The target was 30S ribosomal protein S17e from Nitrososphaerota.

Target sequence: MNRIKRISTELLQKYPDRFGLEFDANKKALNDLAVVRSKVLRNELAGYITAHLRKQEAQAKASMAAAAGETEEEQESEEEAEE

Starting nanobody, numbered sequentially along the chain: QVQLQESGGGLVQAGGSLRLSCAASGRTDSIDWVGWFRQAPGKEREFVAAISWGGPITYDADSVKGRFAISRDNAKNTVYLQMNSLKPEDTAVYYCAAMVVIYDGGYSRIEFYWGQGTQVTVSS

Co-folded model of the target and the binder:
């Protein structure tokens, strides 16, 4: 986990526009970038990156809804507090 | 601090198109997402569309899906809202907003920085 998180964070910082919300596309992006030789590590990175970006999008959706002057019911607040 | 300036609003006939621009300045490296919102007279402000600042992730409200497209130009720190197939009910002041995550000693919070708005009027 620590290795996967660290490498994923570095990749997202270096190539922020190469990754998205779909596992297979992220796996292909990792392959095209040729930065990871191990298939197992590549799959783990793709999984982590996909989950991270999906969580980031969910947080943004909740925040944008709140900024629209109507707060969504409290369902997302507690989930933002711990990860 | 982030400053935002909208432009591109105006009067257009139903079925027409407009492209709004949102130019960001200041601490633009702190921006996480940019969103477009709109507010018609007598109504609550509503979300329109958003784009991640560093990546190609976008989403939009159901009311504009398929008609509006958000995009960005990183070289100019500018976010665009392409509005097609405009309807009179799209008439509103359109605001862009930058979503910033602020970290303060292990605590995080979200702040929004707003532009002054640009009027879009769609005549029937």
């Amino acid at each position: 986990m620590n290795r996967i998180k660290r490498i994923s964070t570095e990749l997202l910082q270096k190539y922020p526009d190469r990754f998205g919300l779909e596992f297979d596309a992220n796996k292909k992006a990792l392959n095209d970038l040729a930065v990871v030789r191990s298939k197992v590590l590549r799959n783990e990175l793709a999984g982590y990156i996909t989950a991270h970006l999906r969580k980031q999008e969910a947080q943004a959706k909740a925040s944008m809804a709140a900024a629209a002057g109507e707060t969504e019911e409290e369902q997302e607040s507690e989930e933002e507090a711990e990860e | 601090q982030v400053q935002l300036q909208e432009s591109g609003g105006g009067l257009v006939q139903a079925g027409g198109s407009l492209r709004l621009s949102c130019a960001a300045s200041g601490r633009t490296d702190s921006i996480d997402w940019v969103g477009w919102f709109r507010q018609a007279p007598g109504k609550e402000r509503e979300f329109v569309a958003a784009i991640s600042w560093g990546g190609p992730i976008t989403y939009d409200a159901d009311s504009v899906k398929g008609r509006f497209a958000i995009s960005r130009d990183n070289a100019k720190n500018t976010v665009y809202l392409q509005m097609n197939s405009l309807k009179p009910e799209d008439t509103a002041v359109y605001y862009c907003a930058a979503m910033v995550v602020i970290y303060d000693g292990g605590y995080s919070r979200i702040e929004f920085y707003w532009g002054q708005g640009t009027q879009v009027t769609v005549s029937s």

All structures and effects on binding described here were computed, and none was tested experimentally.

## Round 1: position 34

The first swap was V to S at position 34, in the binder's CDR1, where valine grazed target M64. Swapped into the running best, initially the starting design, serine greatly impaired predicted binding. The variant could not be placed reliably on the target. So faint a contact hardly explained this, though valine may have supported the nanobody's fold.

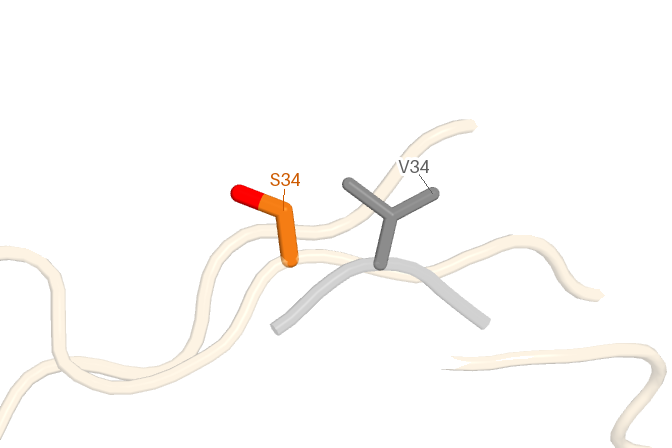
V to S at position 34, with no target residue near enough to draw; close-ups show old side chains gray, new ones orange and target residues blue. The close-ups each come from a single predicted structure, whose polar contacts are dashed; the description keeps to bonds found in a majority of the models.

## Round 2: position 112

F to W at position 112 enlarged a CDR3 ring that lay against S63, M64 and A67 on a target helix. For this binder, predicted association was strongly disfavored relative to the running best. No dependable arrangement emerged, perhaps because tryptophan was too bulky for the site.

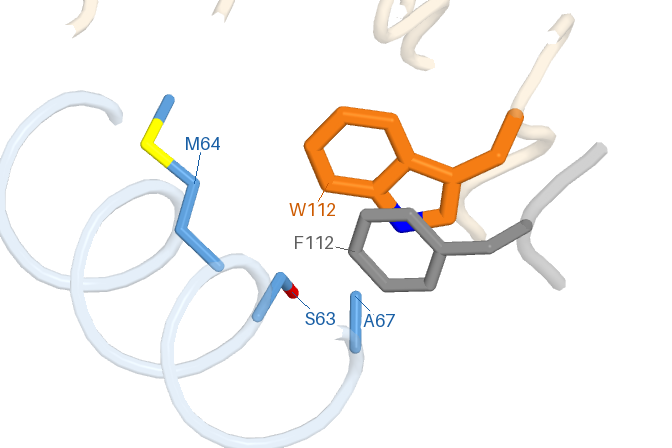
F to W at position 112, beside target S63, M64 and A67.

## Round 3: positions 50 and 112

A to K at position 50, in CDR2, accompanied F to Y at position 112. Binder A50 had brushed target M64, while F112 covered S63, M64 and A67. With both applied, predicted binding was sharply reduced. The complex was uncertain; either the charge or the hydroxyl could have suited the largely nonpolar patch poorly.

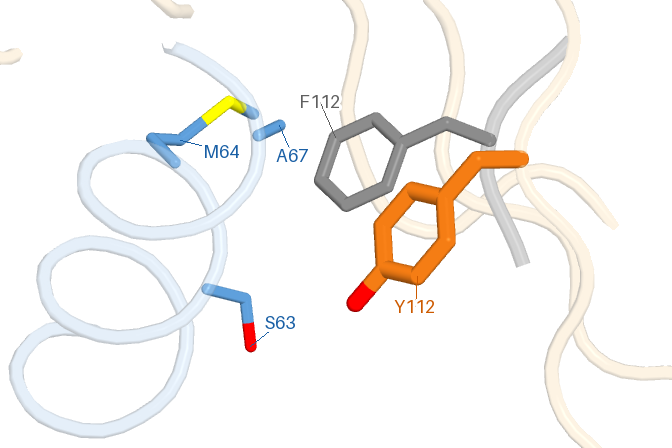
F to Y at position 112, overlaid on the earlier pose near target S63, M64 and A67.

## Round 4: position 54

G to D at position 54 altered a CDR2 residue that skimmed the target loop at P16 and D17. The predicted outcome was a destabilized complex. Its geometry was unreliable, but aspartate might have repelled target D17 or restricted a turn that needed glycine's flexibility.

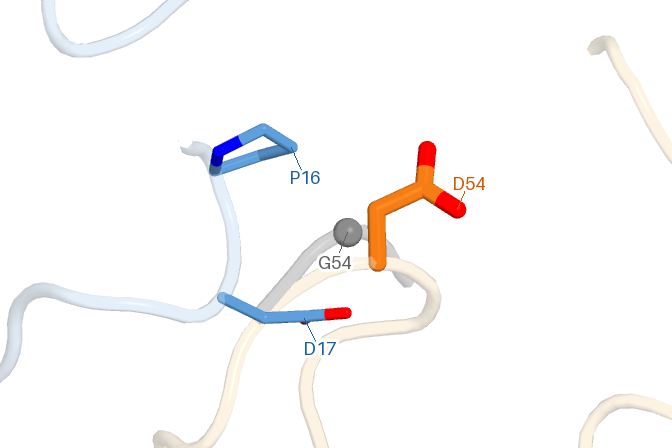
G to D at position 54, near target P16 and D17.

## Round 5: positions 54 and 59

G to D at position 54, beside target P16 and D17, was paired with Y to A at position 59. This CDR2 tyrosine had rested on target K61 and hydrogen-bonded to the backbone of A60. Predicted binding was far down against the running best, and the placement was unresolved. The drop exceeded that with aspartate alone, suggesting that removing the tyrosine carried its own cost.

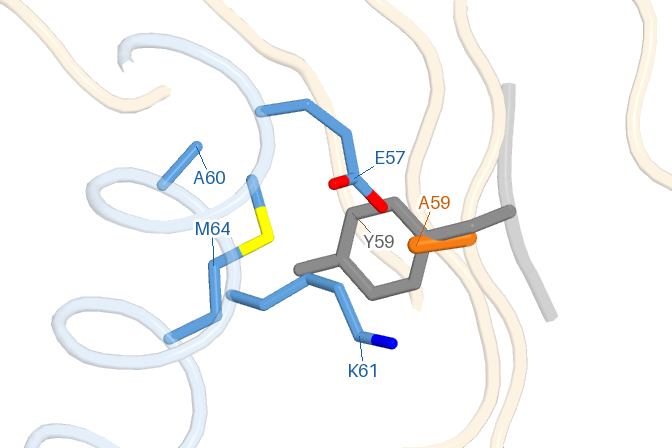
Y to A at position 59, facing target E57, A60, K61 and M64.

## Round 6: positions 35 and 59

G to L at position 35, in CDR1, came with Y to V at position 59. The glycine had lightly contacted target M64, and the tyrosine had engaged A60 and K61. Modelled binding after these swaps was much worse than that of the running best. No credible complex was obtained. Leucine may have crowded the interface, or valine may have fallen short of the helix.

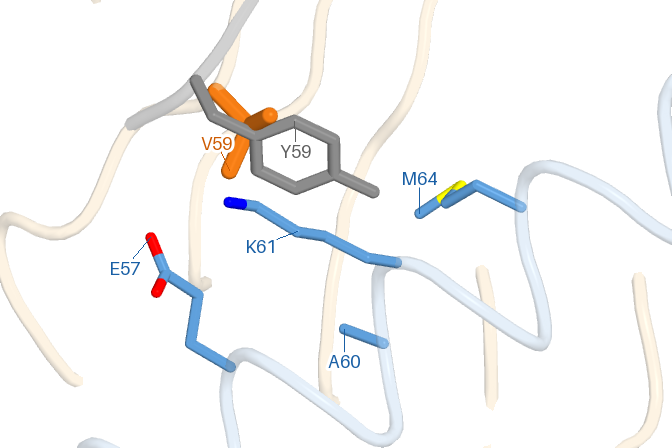
Y to V at position 59, overlaid on the earlier pose by target E57, A60, K61 and M64.

## Round 7: positions 54 and 59

G to R at position 54 and Y to E at position 59 replaced the glycine near target P16 and D17 and the ring against A60 and K61. Swapped into the running best, the pair severely impaired predicted binding. The binder found no well-defined position. Charges opposite to those of target D17 and K61 apparently could not make up for lost flexibility or aromatic packing.

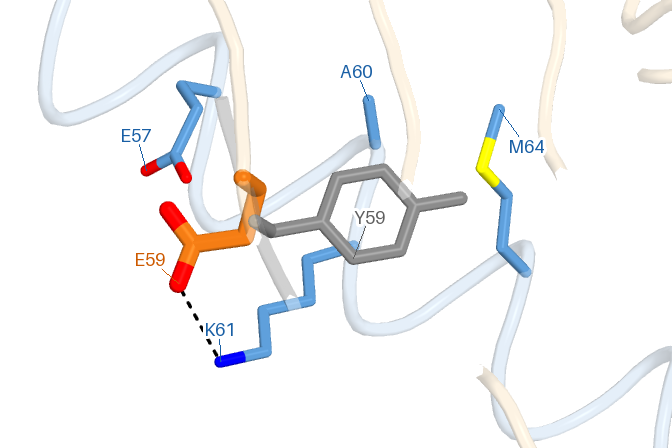
Y to E at position 59, with target E57, A60, K61 and M64.

## Round 8: positions 110 and 112

I to V at position 110 shortened a CDR3 residue that grazed target S63, while F to Y at position 112 modified the ring over S63, M64 and A67. For this binder, computed association was heavily disfavored relative to the running best, with no trustworthy placement. Tyrosine was shared with round 3, casting suspicion on its hydroxyl, although it was never tried alone.

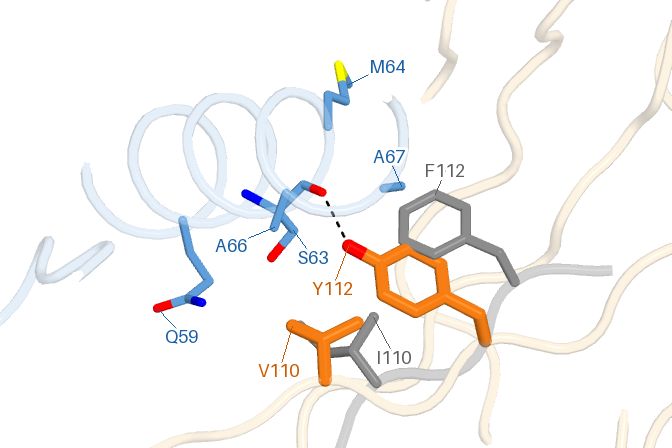
I to V at position 110 and F to Y at position 112, near target Q59, S63, M64, A66 and A67.

## Round 9: positions 55 and 112

G to R at position 55, a CDR2 residue bordering target P16 and D17, joined F to G at position 112, which removed the ring from S63, M64 and A67. With these applied, binding was expected to be greatly reduced. The arrangement remained uncertain, and either lost nonpolar contact or crowding by arginine could have been responsible.

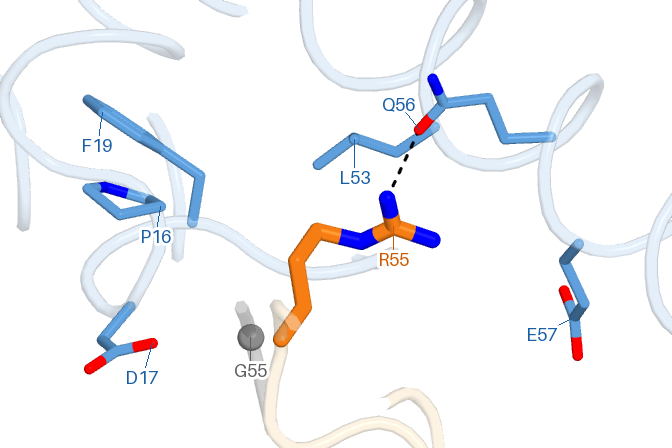
G to R at position 55, near target P16, D17, F19, L53, Q56 and E57.

## Round 10: position 56

P to T at position 56 replaced a CDR2 proline that leaned on target D17. The predicted outcome was a stabilized complex, and this variant became the running best. Threonine kept the D17 contact, reached target F19 and hydrogen-bonded to its backbone. Unlike proline, threonine can donate hydrogen bonds, which probably suited the loop's exposed backbone.

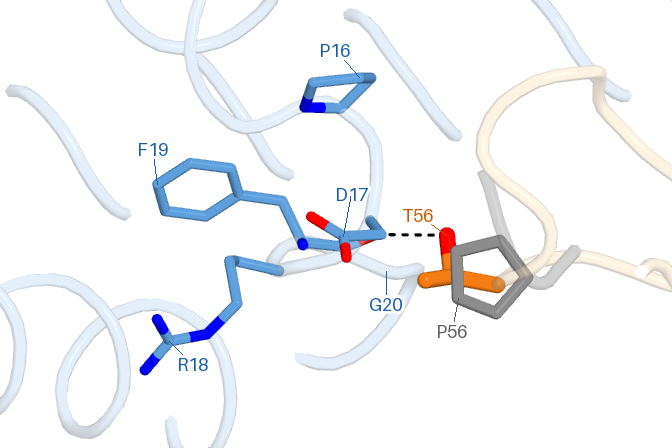
P to T at position 56, along target P16, D17, R18, F19 and G20.

## Round 11: position 112

F to L at position 112 substituted an aliphatic side chain for the ring against target S63, M64 and A67. Predicted binding was steeply down against the running best. No reliable complex formed in the model. Together with the tryptophan result, this suggested that the site needed phenylalanine's size and flat shape as well as its hydrophobicity.

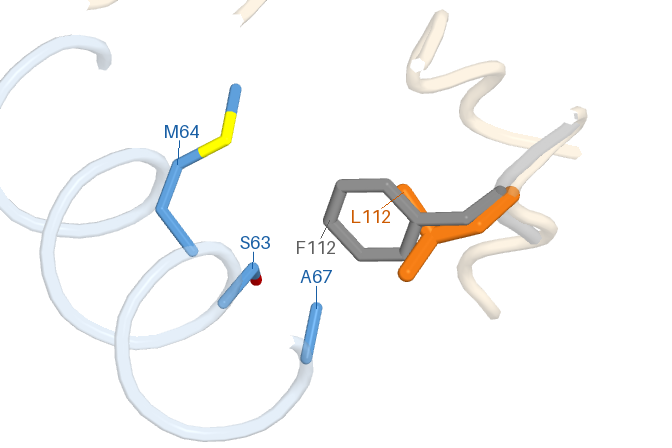
F to L at position 112, overlaid on the earlier pose beside target S63, M64 and A67.

## Round 12: positions 32 and 59

D to A at position 32, in CDR1, was combined with Y to F at position 59. In the running best, the aspartate hydrogen-bonded to target Q56 and the tyrosine rested only on K61. Computed binding after these swaps was better, and both were carried forward. Binder A32 had no consistent partner, but F59 spread across target E57, A60, K61 and M64. Losing the hydroxyl may have let the ring settle closer, though this round could not separate the swaps.

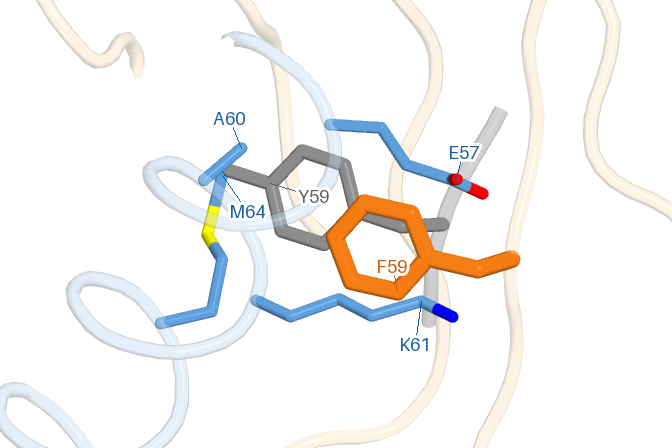
Y to F at position 59, against target E57, A60, K61 and M64.

## Round 13: positions 106 and 109

G to W at position 106 and R to N at position 109 changed CDR3 residues with no lasting target contact. Swapped into the running best, they left predicted binding about the same and were not kept. The binder shifted, with W106 meeting target K55, I57 meeting G20, and Y107 meeting Q56 and Q59, while N109 stayed unengaged. Additional contacts evidently did not guarantee a better fit.

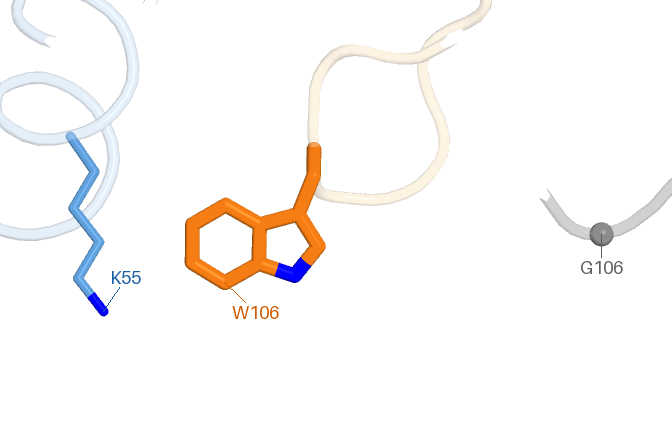
G to W at position 106, near target K55, with the old binder overlaid on the new pose.

## Round 14: positions 57 and 109

I to T at position 57, in CDR2, came with R to M at position 109. The isoleucine had nestled against target L21, L53 and E57, whereas the arginine had no regular partner. For this binder, predicted association was disfavored relative to the running best. T57 retained target L21 and E57 but lost L53, and M109 remained unengaged. Poorer coverage of the leucines was a plausible cause, though not an isolated one.

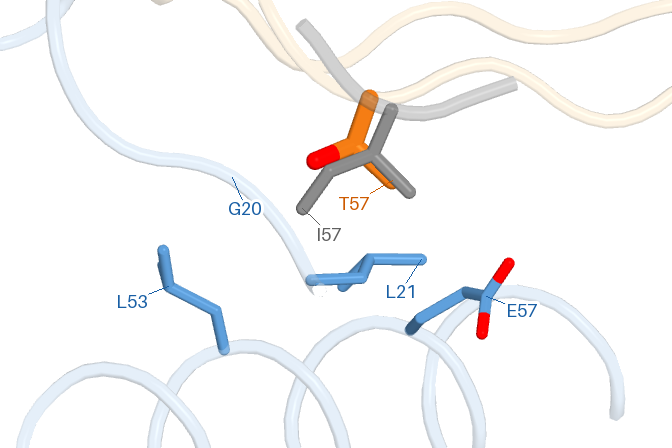
I to T at position 57, among target G20, L21, L53 and E57.

## Round 15: position 59

F to Y at position 59 restored the hydroxyl to the ring spanning target E57, A60, K61 and M64. With it applied, predicted binding was reduced. Tyrosine held only K61, and a new contact between binder I110 and target S63 did not compensate. This reversal isolated phenylalanine's advantage, probably a closer fit to the helix's nonpolar surface.

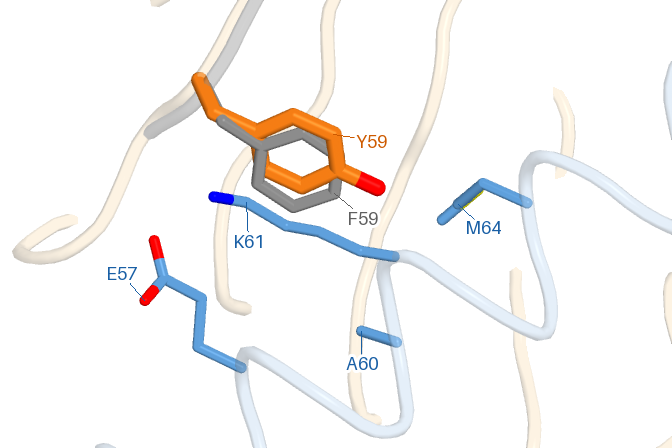
F to Y at position 59, beside target E57, A60, K61 and M64.

## Round 16: positions 33 and 52

W to Y at position 33, in CDR1, accompanied S to N at position 52, in CDR2. The tryptophan had lain on target E57 and A60, while the serine had no persistent contact. The predicted outcome was a stabilized complex, making this the running best. Y33 added target Q56, and N52 stayed unengaged. Elsewhere, binder I57 reached target G20, I110 met S63, and N74 hydrogen-bonded to D17. The smaller ring may have allowed closer seating, but neither swap could be credited alone.

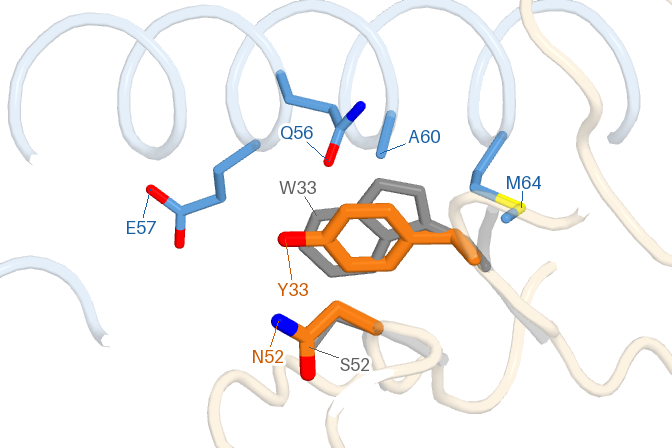
W to Y at position 33 and S to N at position 52, near target Q56, E57, A60 and M64.

## Round 17: positions 33 and 106

Y to F at position 33 altered the ring against target Q56, E57 and A60, and G to R at position 106 replaced an unengaged glycine. Predicted binding was down against the running best. F33 kept only A60, R106 found no steady partner, and binder I57 lost target G20. Tyrosine's hydroxyl may have suited the polar Q56 and E57, although the arginine could also have contributed.

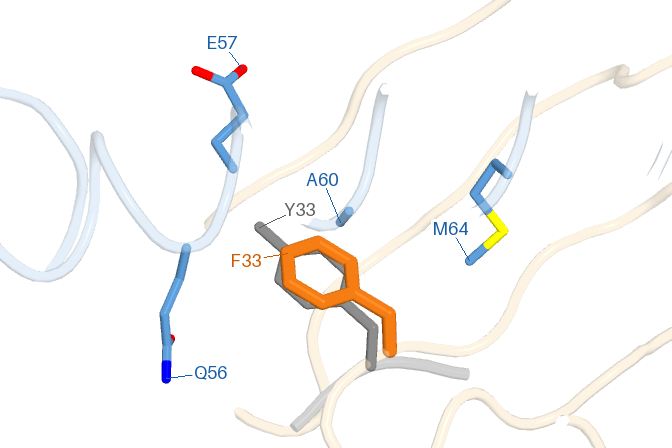
Y to F at position 33, facing target Q56, E57, A60 and M64.

## Round 18: positions 55 and 101

G to A at position 55 was paired with V to K at position 101, in CDR3. The glycine now had no stable contact, and the valine brushed target Q59. Modelled binding after these swaps was worse than that of the running best. A55 grazed target P16, D17 and F19, and K101 still only skimmed Q59. Binder N52 gained a hydrogen bond to target Q56, and R72 a salt bridge to D17, but T56 lost its hold on D17 and F19, including the backbone bond. The added methyl may have displaced the loop, though lysine's part was unresolved.

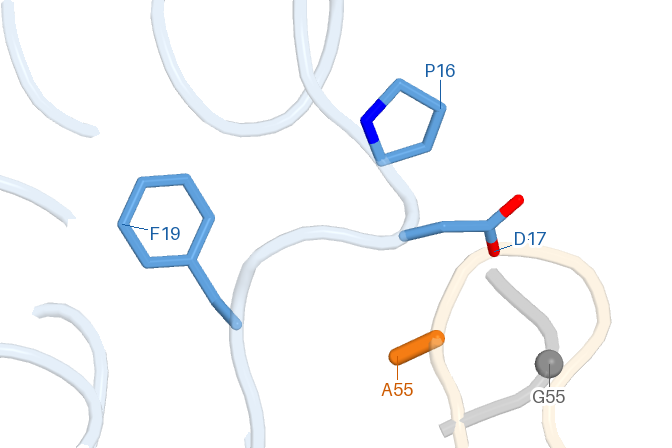
G to A at position 55, beside target P16, D17 and F19.

## What the predictions favored

The best design came from round 16 and carried A32, Y33, N52, T56 and F59. Its modelled interface was confident, and its predicted binding far exceeded that of the starting nanobody.

Final sequence: QVQLQESGGGLVQAGGSLRLSCAASGRTDSIAYVGWFRQAPGKEREFVAAINWGGTITFDADSVKGRFAISRDNAKNTVYLQMNSLKPEDTAVYYCAAMVVIYDGGYSRIEFYWGQGTQVTVSS

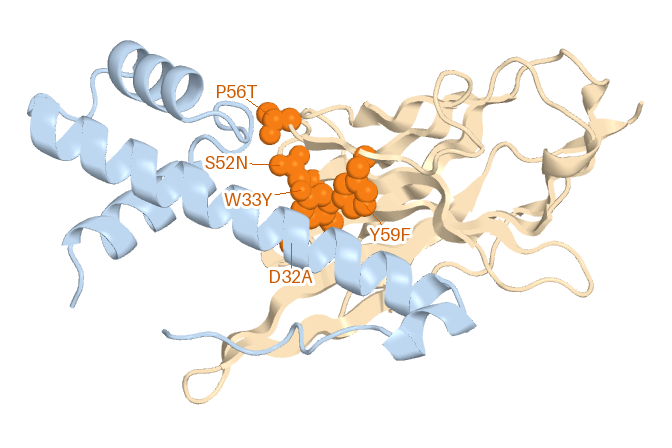
The final complex, with the target pale blue, the binder pale orange and side chains differing from the start as orange spheres.

The predictions favored aromatic coverage of the target helix from Q56 to A68: binder Y33 by the polar Q56 and E57, F59 across E57, A60, K61 and M64, and F112 over S63, M64 and A67. Binder A32, M99 and I110 added contacts along this helix. Framework F37, F47 and W114 covered the patch formed by target M64, A67 and A68, and R45 hydrogen-bonded to the A67 backbone, though these framework residues were never varied.

At the target loop, the models favored a small hydrogen-bonding residue at binder position 56 for the F19 backbone and, more tentatively, a hydrophobic one at 57 beside L21. They argued against replacing V34 with serine, giving position 59 a hydroxyl or removing its ring, and exchanging F112 for any alternative tried. They also favored keeping glycine at 54 and 55, although much of that evidence came from paired swaps.